The binder covered a surface of a LysM peptidoglycan-binding domain-containing protein where helices, strands and loops meet. Aromatic and aliphatic side chains lay there among polar and charged ones. The binder itself was a minibinder of 63 residues, arranged in four helices.

Target sequence: MKGIDVSRWQGQIDFNAVKKSGVEFVIIQAGYGKSIRQKDPYFEQNYTRAKAAGLKVGAYWFSYAHTPDEAVLEARTCAEVIKGKQFDFPIYFDLENDRSSNYYPFITGKSNCSSMVKAFCTELEKLGYFVGLYISRSPLQNYITKDVATRFALWIAEYGSMLNYTGQYGIWQKSNSGRVVGVIGDVDIDEAVVDYSEIIKSGGFNGYPKTDKPKEENPKDEKPVPQPAPEQPEQPKYIDYKIKKGDTLTAIAKAHGTTIAELKKLNNIKNVNLIYAGDVIKIPVRG

Starting binder sequence: KKLPPEVAKRMAEYAKFYSGSALYNAVKEAKEKGYTKEEIIEGVKEALKSNDPLALIRLKTVL

Predicted starting complex, target first:
Amino acid sequence: MKGIDVSRWQGQIDFNAVKKSGVEFVIIQAGYGKSIRQKDPYFEQNYTRAKAAGLKVGAYWFSYAHTPDEAVLEARTCAEVIKGKQFDFPIYFDLENDRSSNYYPFITGKSNCSSMVKAFCTELEKLGYFVGLYISRSPLQNYITKDVATRFALWIAEYGSMLNYTGQYGIWQKSNSGRVVGVIGDVDIDEAVVDYSEIIKSGGFNGYPKTDKPKEENPKDEKPVPQPAPEQPEQPKYIDYKIKKGDTLTAIAKAHGTTIAELKKLNNIKNVNLIYAGDVIKIPVRG
Amino acid sequence: KKLPPEVAKRMAEYAKFYSGSALYNAVKEAKEKGYTKEEIIEGVKEALKSNDPLALIRLKTVL
């Protein structure tokens, strides 16, 4: 089962084109950290449009926790952001390095990393969510205890022709540089070996009502019913975008619904044709 | 008392197919209905039809 995972970094996405290309599921960033102000500015749009296109939808939360107590706060923030929505795939705790924020969770050790995963995931399970861990293969093997690695759904990153993991998993993130019709620029490519949607819906997880009877006909594959988002702090007027190799301001502007002139003015760019991979620019967010 | 066969079958499926949150919830419900840890283990072992040490390890993570 082919999927993608996306955040504000992909900009505006034509999810109908994505579905037609053979993609069957999408995992959407809901936010990061322990503040509701850190909701991903594209989360609501990405959720609504992906569900309307008939894609199976999951979510992920980017962790900046250093302790299990911080991971619990992140879980509660994630729960508030995703409240009232229906997810066909797990809600994932994203545990990885972020050099730009000087975040290196694995230095805290195997015991602490495993306790953070367990704390986040069990807090969401108490609220009726089906949960998992997103992690790279090497950190999974070196910094997660076996009991935690076997307790939750696994979404494992290892880019290449095969996944060097002998345990069971649900999703392999096999590339961070895929090209998919409907997405401008690079996108993460995923392969699922588990169709979670049946278990999630029939078990009444992730905002779905529990069924008491075996499915013979499935009325639950209906379009999502958008609920009003909880009242939230004002969204940031801008997002920070890290320029990737091969990006142009034309493509970035198109992807984010803005103009080269706006990007030039906002970032004090002298030559719009001369941008450098690794640089960070501000992009206006449209509501 | 004996775990209902349909419940035990569903737990066995969850334990095999990496459905940790679903397994956790099913075990929690069985405990709330008064089934012991041992009764749950026995019912799931019967439903597995074969020796599946990984499925049993997963069951233990939620007991």

The target's helices contributed Glu125, Lys146, Asp147, Ala149, Thr150, Arg151, Tyr196 and Ile199 to this surface. Its strands supplied Val131, Ala153 and Leu154, and its loops added Tyr129, Phe130, Phe152, Gln168, Val194, Phe205 and Lys210. All structures and binding outcomes here were predicted by computer, and none was measured. Each variant was made from the best design so far and compared with it. At first this was the starting design, which could not be placed on the target with confidence.

The first variant changed the binder's Phe17 to Arg, Ala22 to Ser and Val62 to Ala, and predicted affinity decreased. The mutations lay in the first, second and fourth helices, respectively, and each made its position less hydrophobic. With no reliable placement before or after, the loss could not be traced to a contact or to a single mutation, and the starting design was retained.

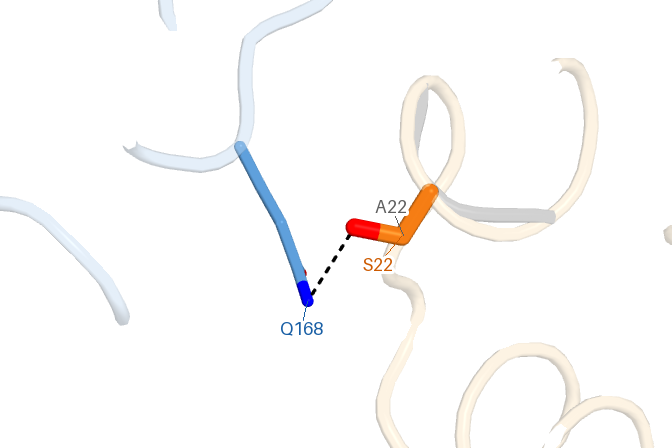
Ala22 to Ser near the target's Gln168, with the old binder superimposed on the new pose, the old side chain in gray, the new one in orange and the target residue in blue. Throughout, dashed lines are the polar contacts of just the one model drawn; some don't hold up in repeat predictions, and the text doesn't count them.

Combining Tyr18 to Val, Ser21 to Val and Ala22 to Phe gave a variant predicted to bind more weakly. It removed an aromatic ring from the loop after the binder's first helix and added nonpolar bulk early in the second helix. Its position on the target was uncertain too, so it was dropped without a structural explanation.

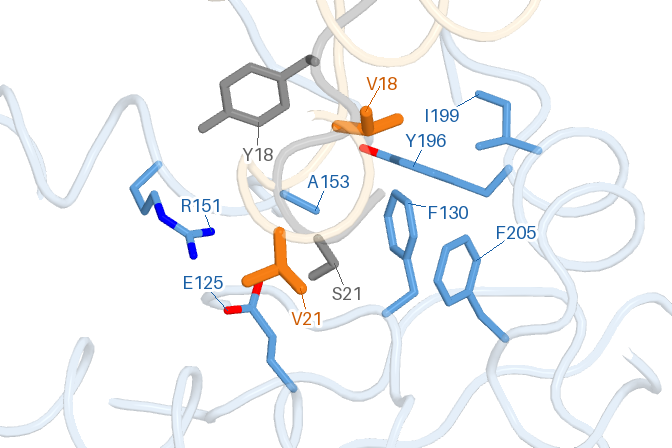
Tyr18 to Val and Ser21 to Val, with target residues including Glu125, Phe130, Arg151 and Tyr196.

With Ser21 to Thr, Tyr24 to Ala and Val62 to Leu, the predicted effect was negative. Binder positions 21 and 62 each grew by a carbon, while position 24, in the second helix, lost its whole ring. No dependable model of the complex showed which change mattered, and none was kept.

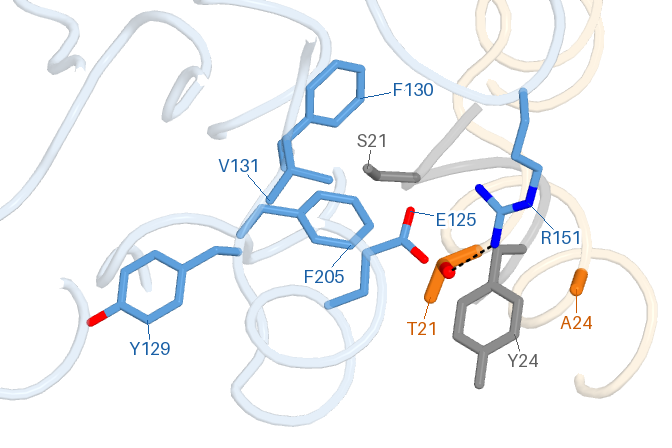
Ser21 to Thr and Tyr24 to Ala, with target residues including Glu125, Phe130, Val131 and Arg151.

Phe17 to Ile, made alone, left predicted affinity about the same. The contacts of the original phenylalanine were unknown, and the isoleucine, at the end of the first helix, formed no lasting contact with the target. This suggested that the ring was dispensable, although the starting design remained the best design so far.

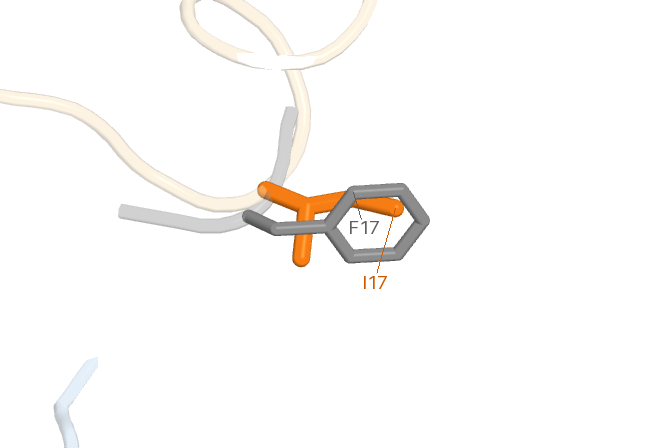
Phe17 to Ile, with no target residue near enough to be drawn.

Tyr24 to Val was predicted to be damaging and was set aside. Neither version had a trustworthy placement from which to read contacts. Valine offers less surface than tyrosine and, being branched next to the backbone, is a poor helix former, so either property might have contributed.

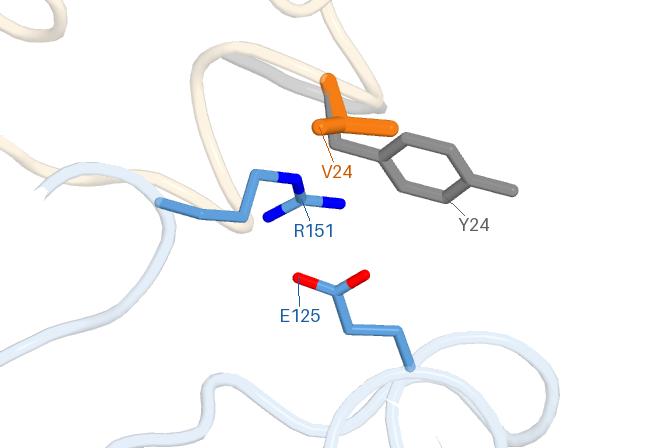
Tyr24 to Val beside the target's Glu125 and Arg151.

Changing Ser19 to Glu made little difference to predicted binding. The mutation put a longer, negatively charged side chain in the loop between the binder's first two helices. The binding geometry stayed unresolved, and the serine was retained.

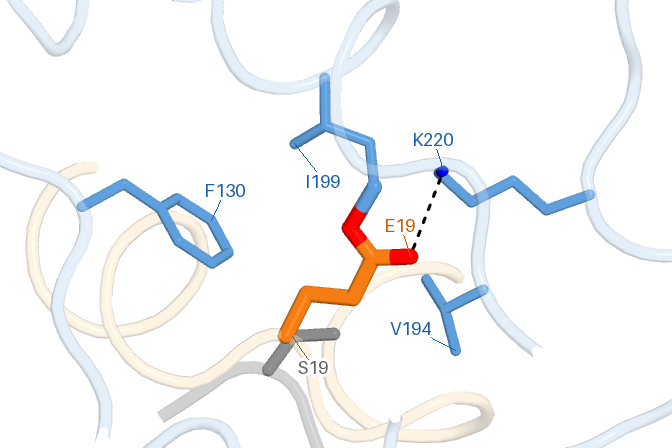
Ser19 to Glu with the target's Phe130, Val194, Ile199 and Lys220.

When the mutation was Ser21 to Tyr, predicted affinity decreased, and the starting design stood. The complex was again too uncertain to supply a reason. Valine, threonine and now tyrosine at this binder position had all appeared in poorer variants, which hinted at limited room, but only tyrosine had been tested alone.

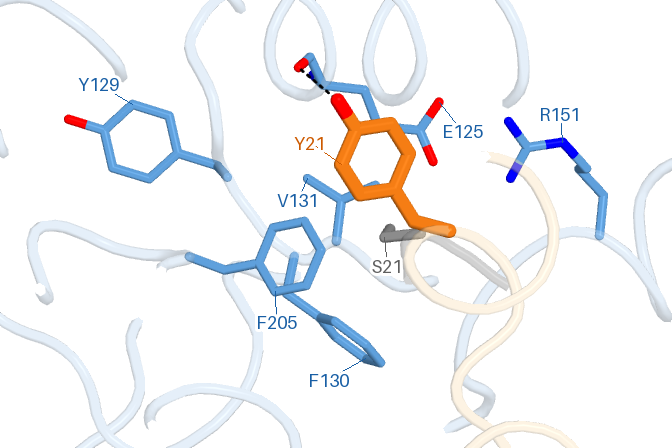
Ser21 to Tyr, with target residues including Glu125, Tyr129, Phe130 and Val131.

Lys60 to Arg was predicted to be tolerated, with no clear gain. The exchange preserved a positive charge on the binder's fourth helix and did nothing to settle how the binder sat on the target. It was not carried forward.

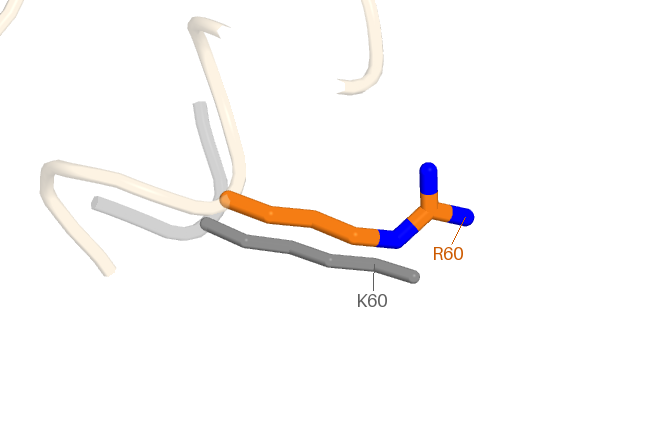
Lys60 to Arg, with no target residue within drawing distance.

Ile57 to Glu, in the same helix, was predicted to be advantageous. The binder could now be placed with confidence, and its Glu57 rested against the target's Lys146. A carboxylate suits the neighbourhood of a lysine better than a purely hydrocarbon side chain does, so charge complementarity plausibly helped to favor one orientation, although the contact at this stage was packing and not a defined salt bridge. This variant became the best design so far.

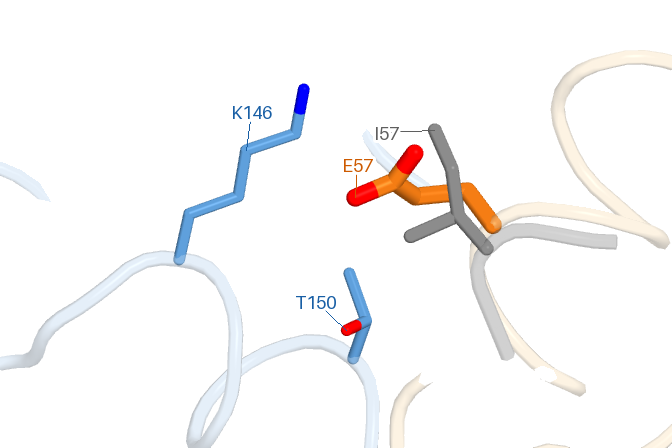
Ile57 to Glu beside the target's Lys146 and Thr150.

On that background, Ala22 to Tyr made the modelled interface deteriorate sharply. The binder's Ala22 had lain against the target's Phe205, and with tyrosine the complex no longer had a well-defined arrangement. A methyl group lets a helix approach an aromatic ring closely, and the much larger side chain probably could not fit in the same space. Alanine was kept.

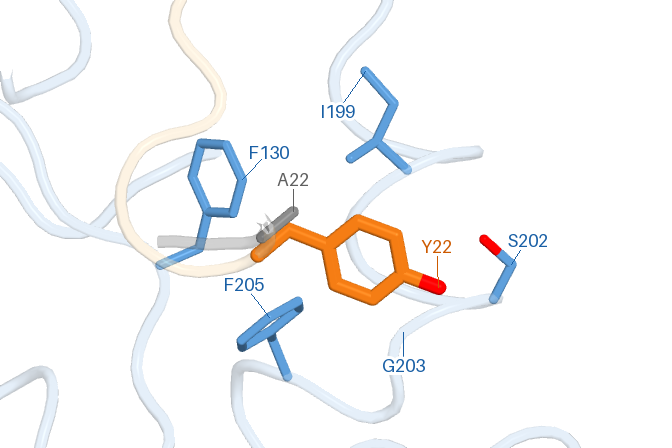
Ala22 to Tyr, with target residues including Phe130, Ile199 and Phe205.

A variant carrying Phe17 to Val, Tyr18 to Phe and Ser19 to Ala was predicted to bind more tightly. Binder position 17 stayed peripheral: phenylalanine had grazed the target's Val194, and valine brushed Val194 and Ile199. The loop changed more. The binder's Tyr18 had leaned on the target's Val194 and Ile199, whereas Phe18 settled among Thr150, Phe152, Ala153, Leu154, Gln168 and Tyr169. The binder's Ser19 had made a hydrogen bond to the backbone of the target's Phe152, whereas Ala19 made nonpolar contact with Phe130 and Ile199.

Removing the two hydroxyl groups may have let the loop seat itself against a largely hydrophobic patch, where buried polar groups would have needed partners. Because the mutations came together, none could be credited alone. All three joined Glu57 in the best design so far.

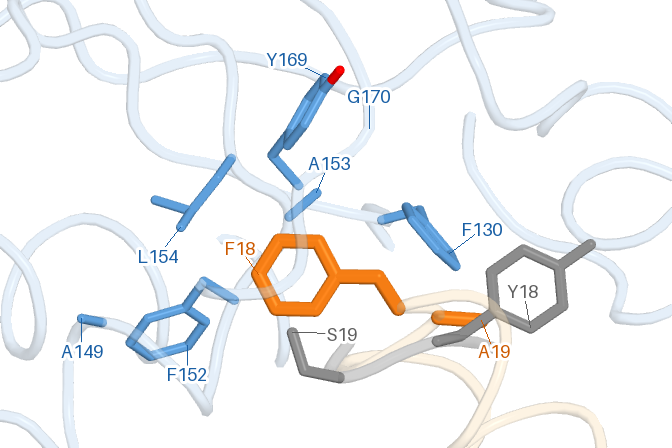
Tyr18 to Phe and Ser19 to Ala, with target residues including Phe130, Phe152, Ala153 and Leu154.

The predicted effect of Phe18 to Tyr, Ala22 to Leu and Tyr24 to His was strongly negative. Beforehand, the binder's Phe18 had occupied the patch around the target's Phe152 and Leu154, its Ala22 had met Phe205, and its Tyr24 had lain against Arg151. Afterwards the binder could not be reliably positioned. Crowding at position 22 would have been consistent with the earlier tyrosine result, but the restored hydroxyl at 18 or the smaller ring at 24 could also have been responsible. The variant was discarded.

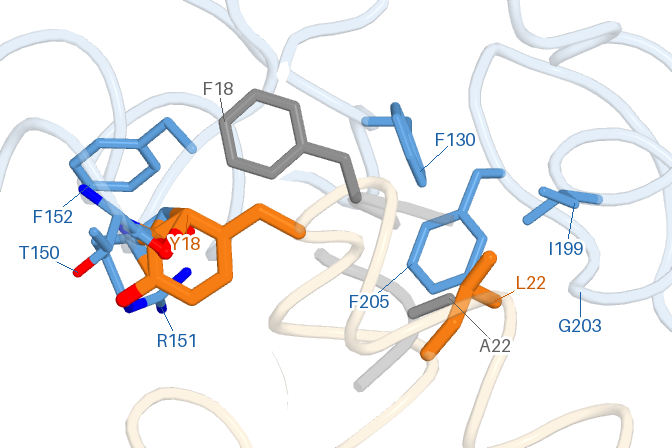
Phe18 to Tyr and Ala22 to Leu, with target residues including Phe130, Thr150, Phe152 and Phe205.

After Ser50 to Asn, predicted affinity was essentially unchanged. This position lay in the loop before the binder's fourth helix, and neither side chain engaged the target consistently. Trading one small polar residue for another there presumably had little to act on, and the serine stayed.

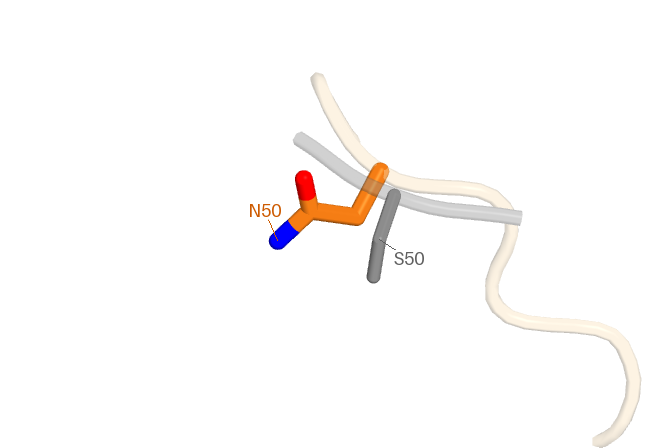
Ser50 to Asn, with no target residue close enough to appear.

Lys16 to Met had a neutral predicted effect. In the binder's first helix, both lysine and methionine only skimmed the target's Gln168. Such a marginal contact appeared indifferent to whether the long side chain carried a charge, and the mutation was not adopted.

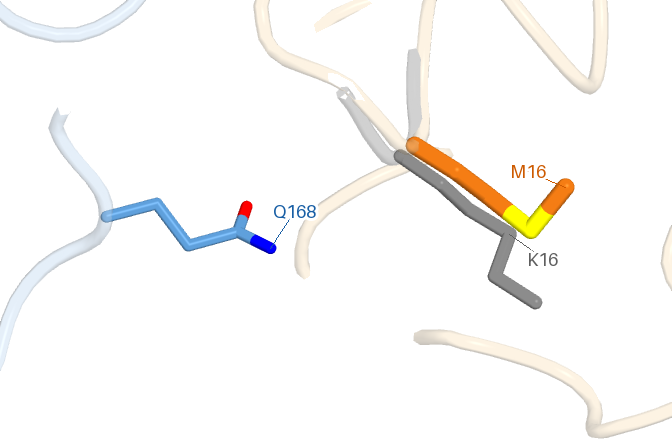
Lys16 to Met beside the target's Gln168.

With Phe18 to Leu, predicted affinity increased greatly. The binder's Leu18 kept the contacts that phenylalanine had made with the target's Thr150, Phe152, Ala153, Leu154 and Gln168. It gave up Tyr169, and its backbone gained a hydrogen bond to the target's Tyr196. Next to it, the binder's Val17 now pressed against Val194 and also bonded to Tyr196 through its backbone. Farther away, the binder's Arg58 gained contact with the target's Thr150 and lost a hydrogen bond to Gln168, while the binder's Leu54 no longer rested on Gln168.

This single mutation accounted for the gain. A likely explanation was that leucine, still hydrophobic but smaller and more flexible than phenylalanine, fitted the patch in a way that brought the adjacent backbone within reach of the target's Tyr196. The leucine was kept.

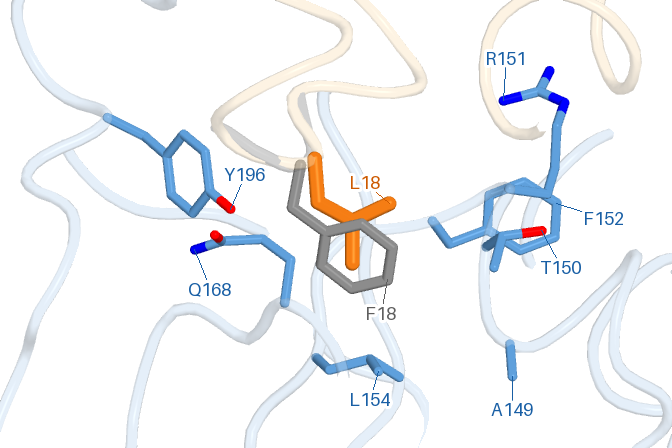
Phe18 to Leu, with the old binder superimposed on the new pose and target residues including Thr150, Phe152, Leu154, Gln168 and Tyr196.

That variant was the best overall. It differed from the start by Phe17 to Val, Tyr18 to Leu, Ser19 to Ala and Ile57 to Glu, had a confidently modelled interface, and was predicted to bind far more tightly than the starting design.

Final binder sequence: KKLPPEVAKRMAEYAKVLAGSALYNAVKEAKEKGYTKEEIIEGVKEALKSNDPLALERLKTVL

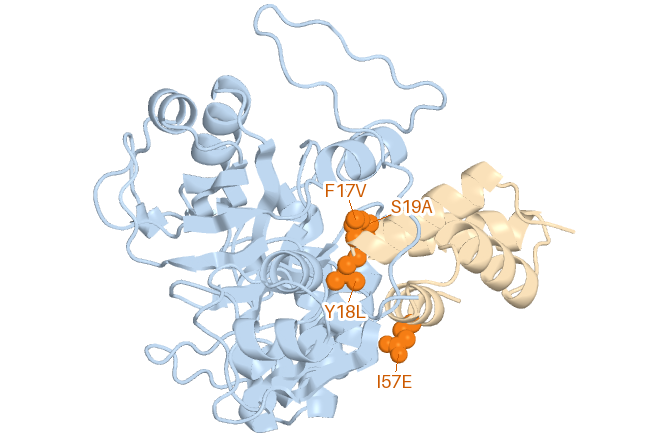
The whole final complex, with the target in pale blue, the binder in pale orange and the side chains that differ from the start as orange spheres.

Taken together, the predictions favored a compact, nonpolar binder loop at the centre of this surface. Position 18 did best with leucine against the target's Phe152, Ala153 and Leu154, with the backbone of positions 17 and 18 free to bond to Tyr196. Phenylalanine was much less favorable there, and tyrosine and valine appeared only in poorer designs. Alanine at 19 fitted against the target's Phe130 and Tyr196, though its benefit was never isolated. Position 17 seemed less particular about which hydrophobic side chain it carried, and the binder's Tyr14 extended the nonpolar contact to the target's Ile199.

At the start of the second helix, the predictions favored small residues. The binder's Gly20 bonded through its backbone to the target's Arg151, Ser21 bonded to Glu125 and the backbone of Val131, and Ala22 sat against Phe130 and Phe205. Every variant that enlarged position 21 or 22 was predicted to bind more weakly, although only the tyrosines were tested alone, so bulk there was the clearest thing to avoid. At position 24 the preference was for keeping tyrosine, whose broad ring lay against the target's Arg151.

Around this centre, the predictions favored acidic residues opposite the target's lysines. Glutamate was preferred to isoleucine at binder position 57 and formed a salt bridge with Lys146 in the final model. The binder's Glu29 paired similarly with Lys210, but was never varied. The binder's Arg58, Thr61 and Val62 completed the fourth helix's contact around the target's Thr150 and Arg151, while the substitutions tried at binder positions 16, 50 and 60 brought no predicted gain.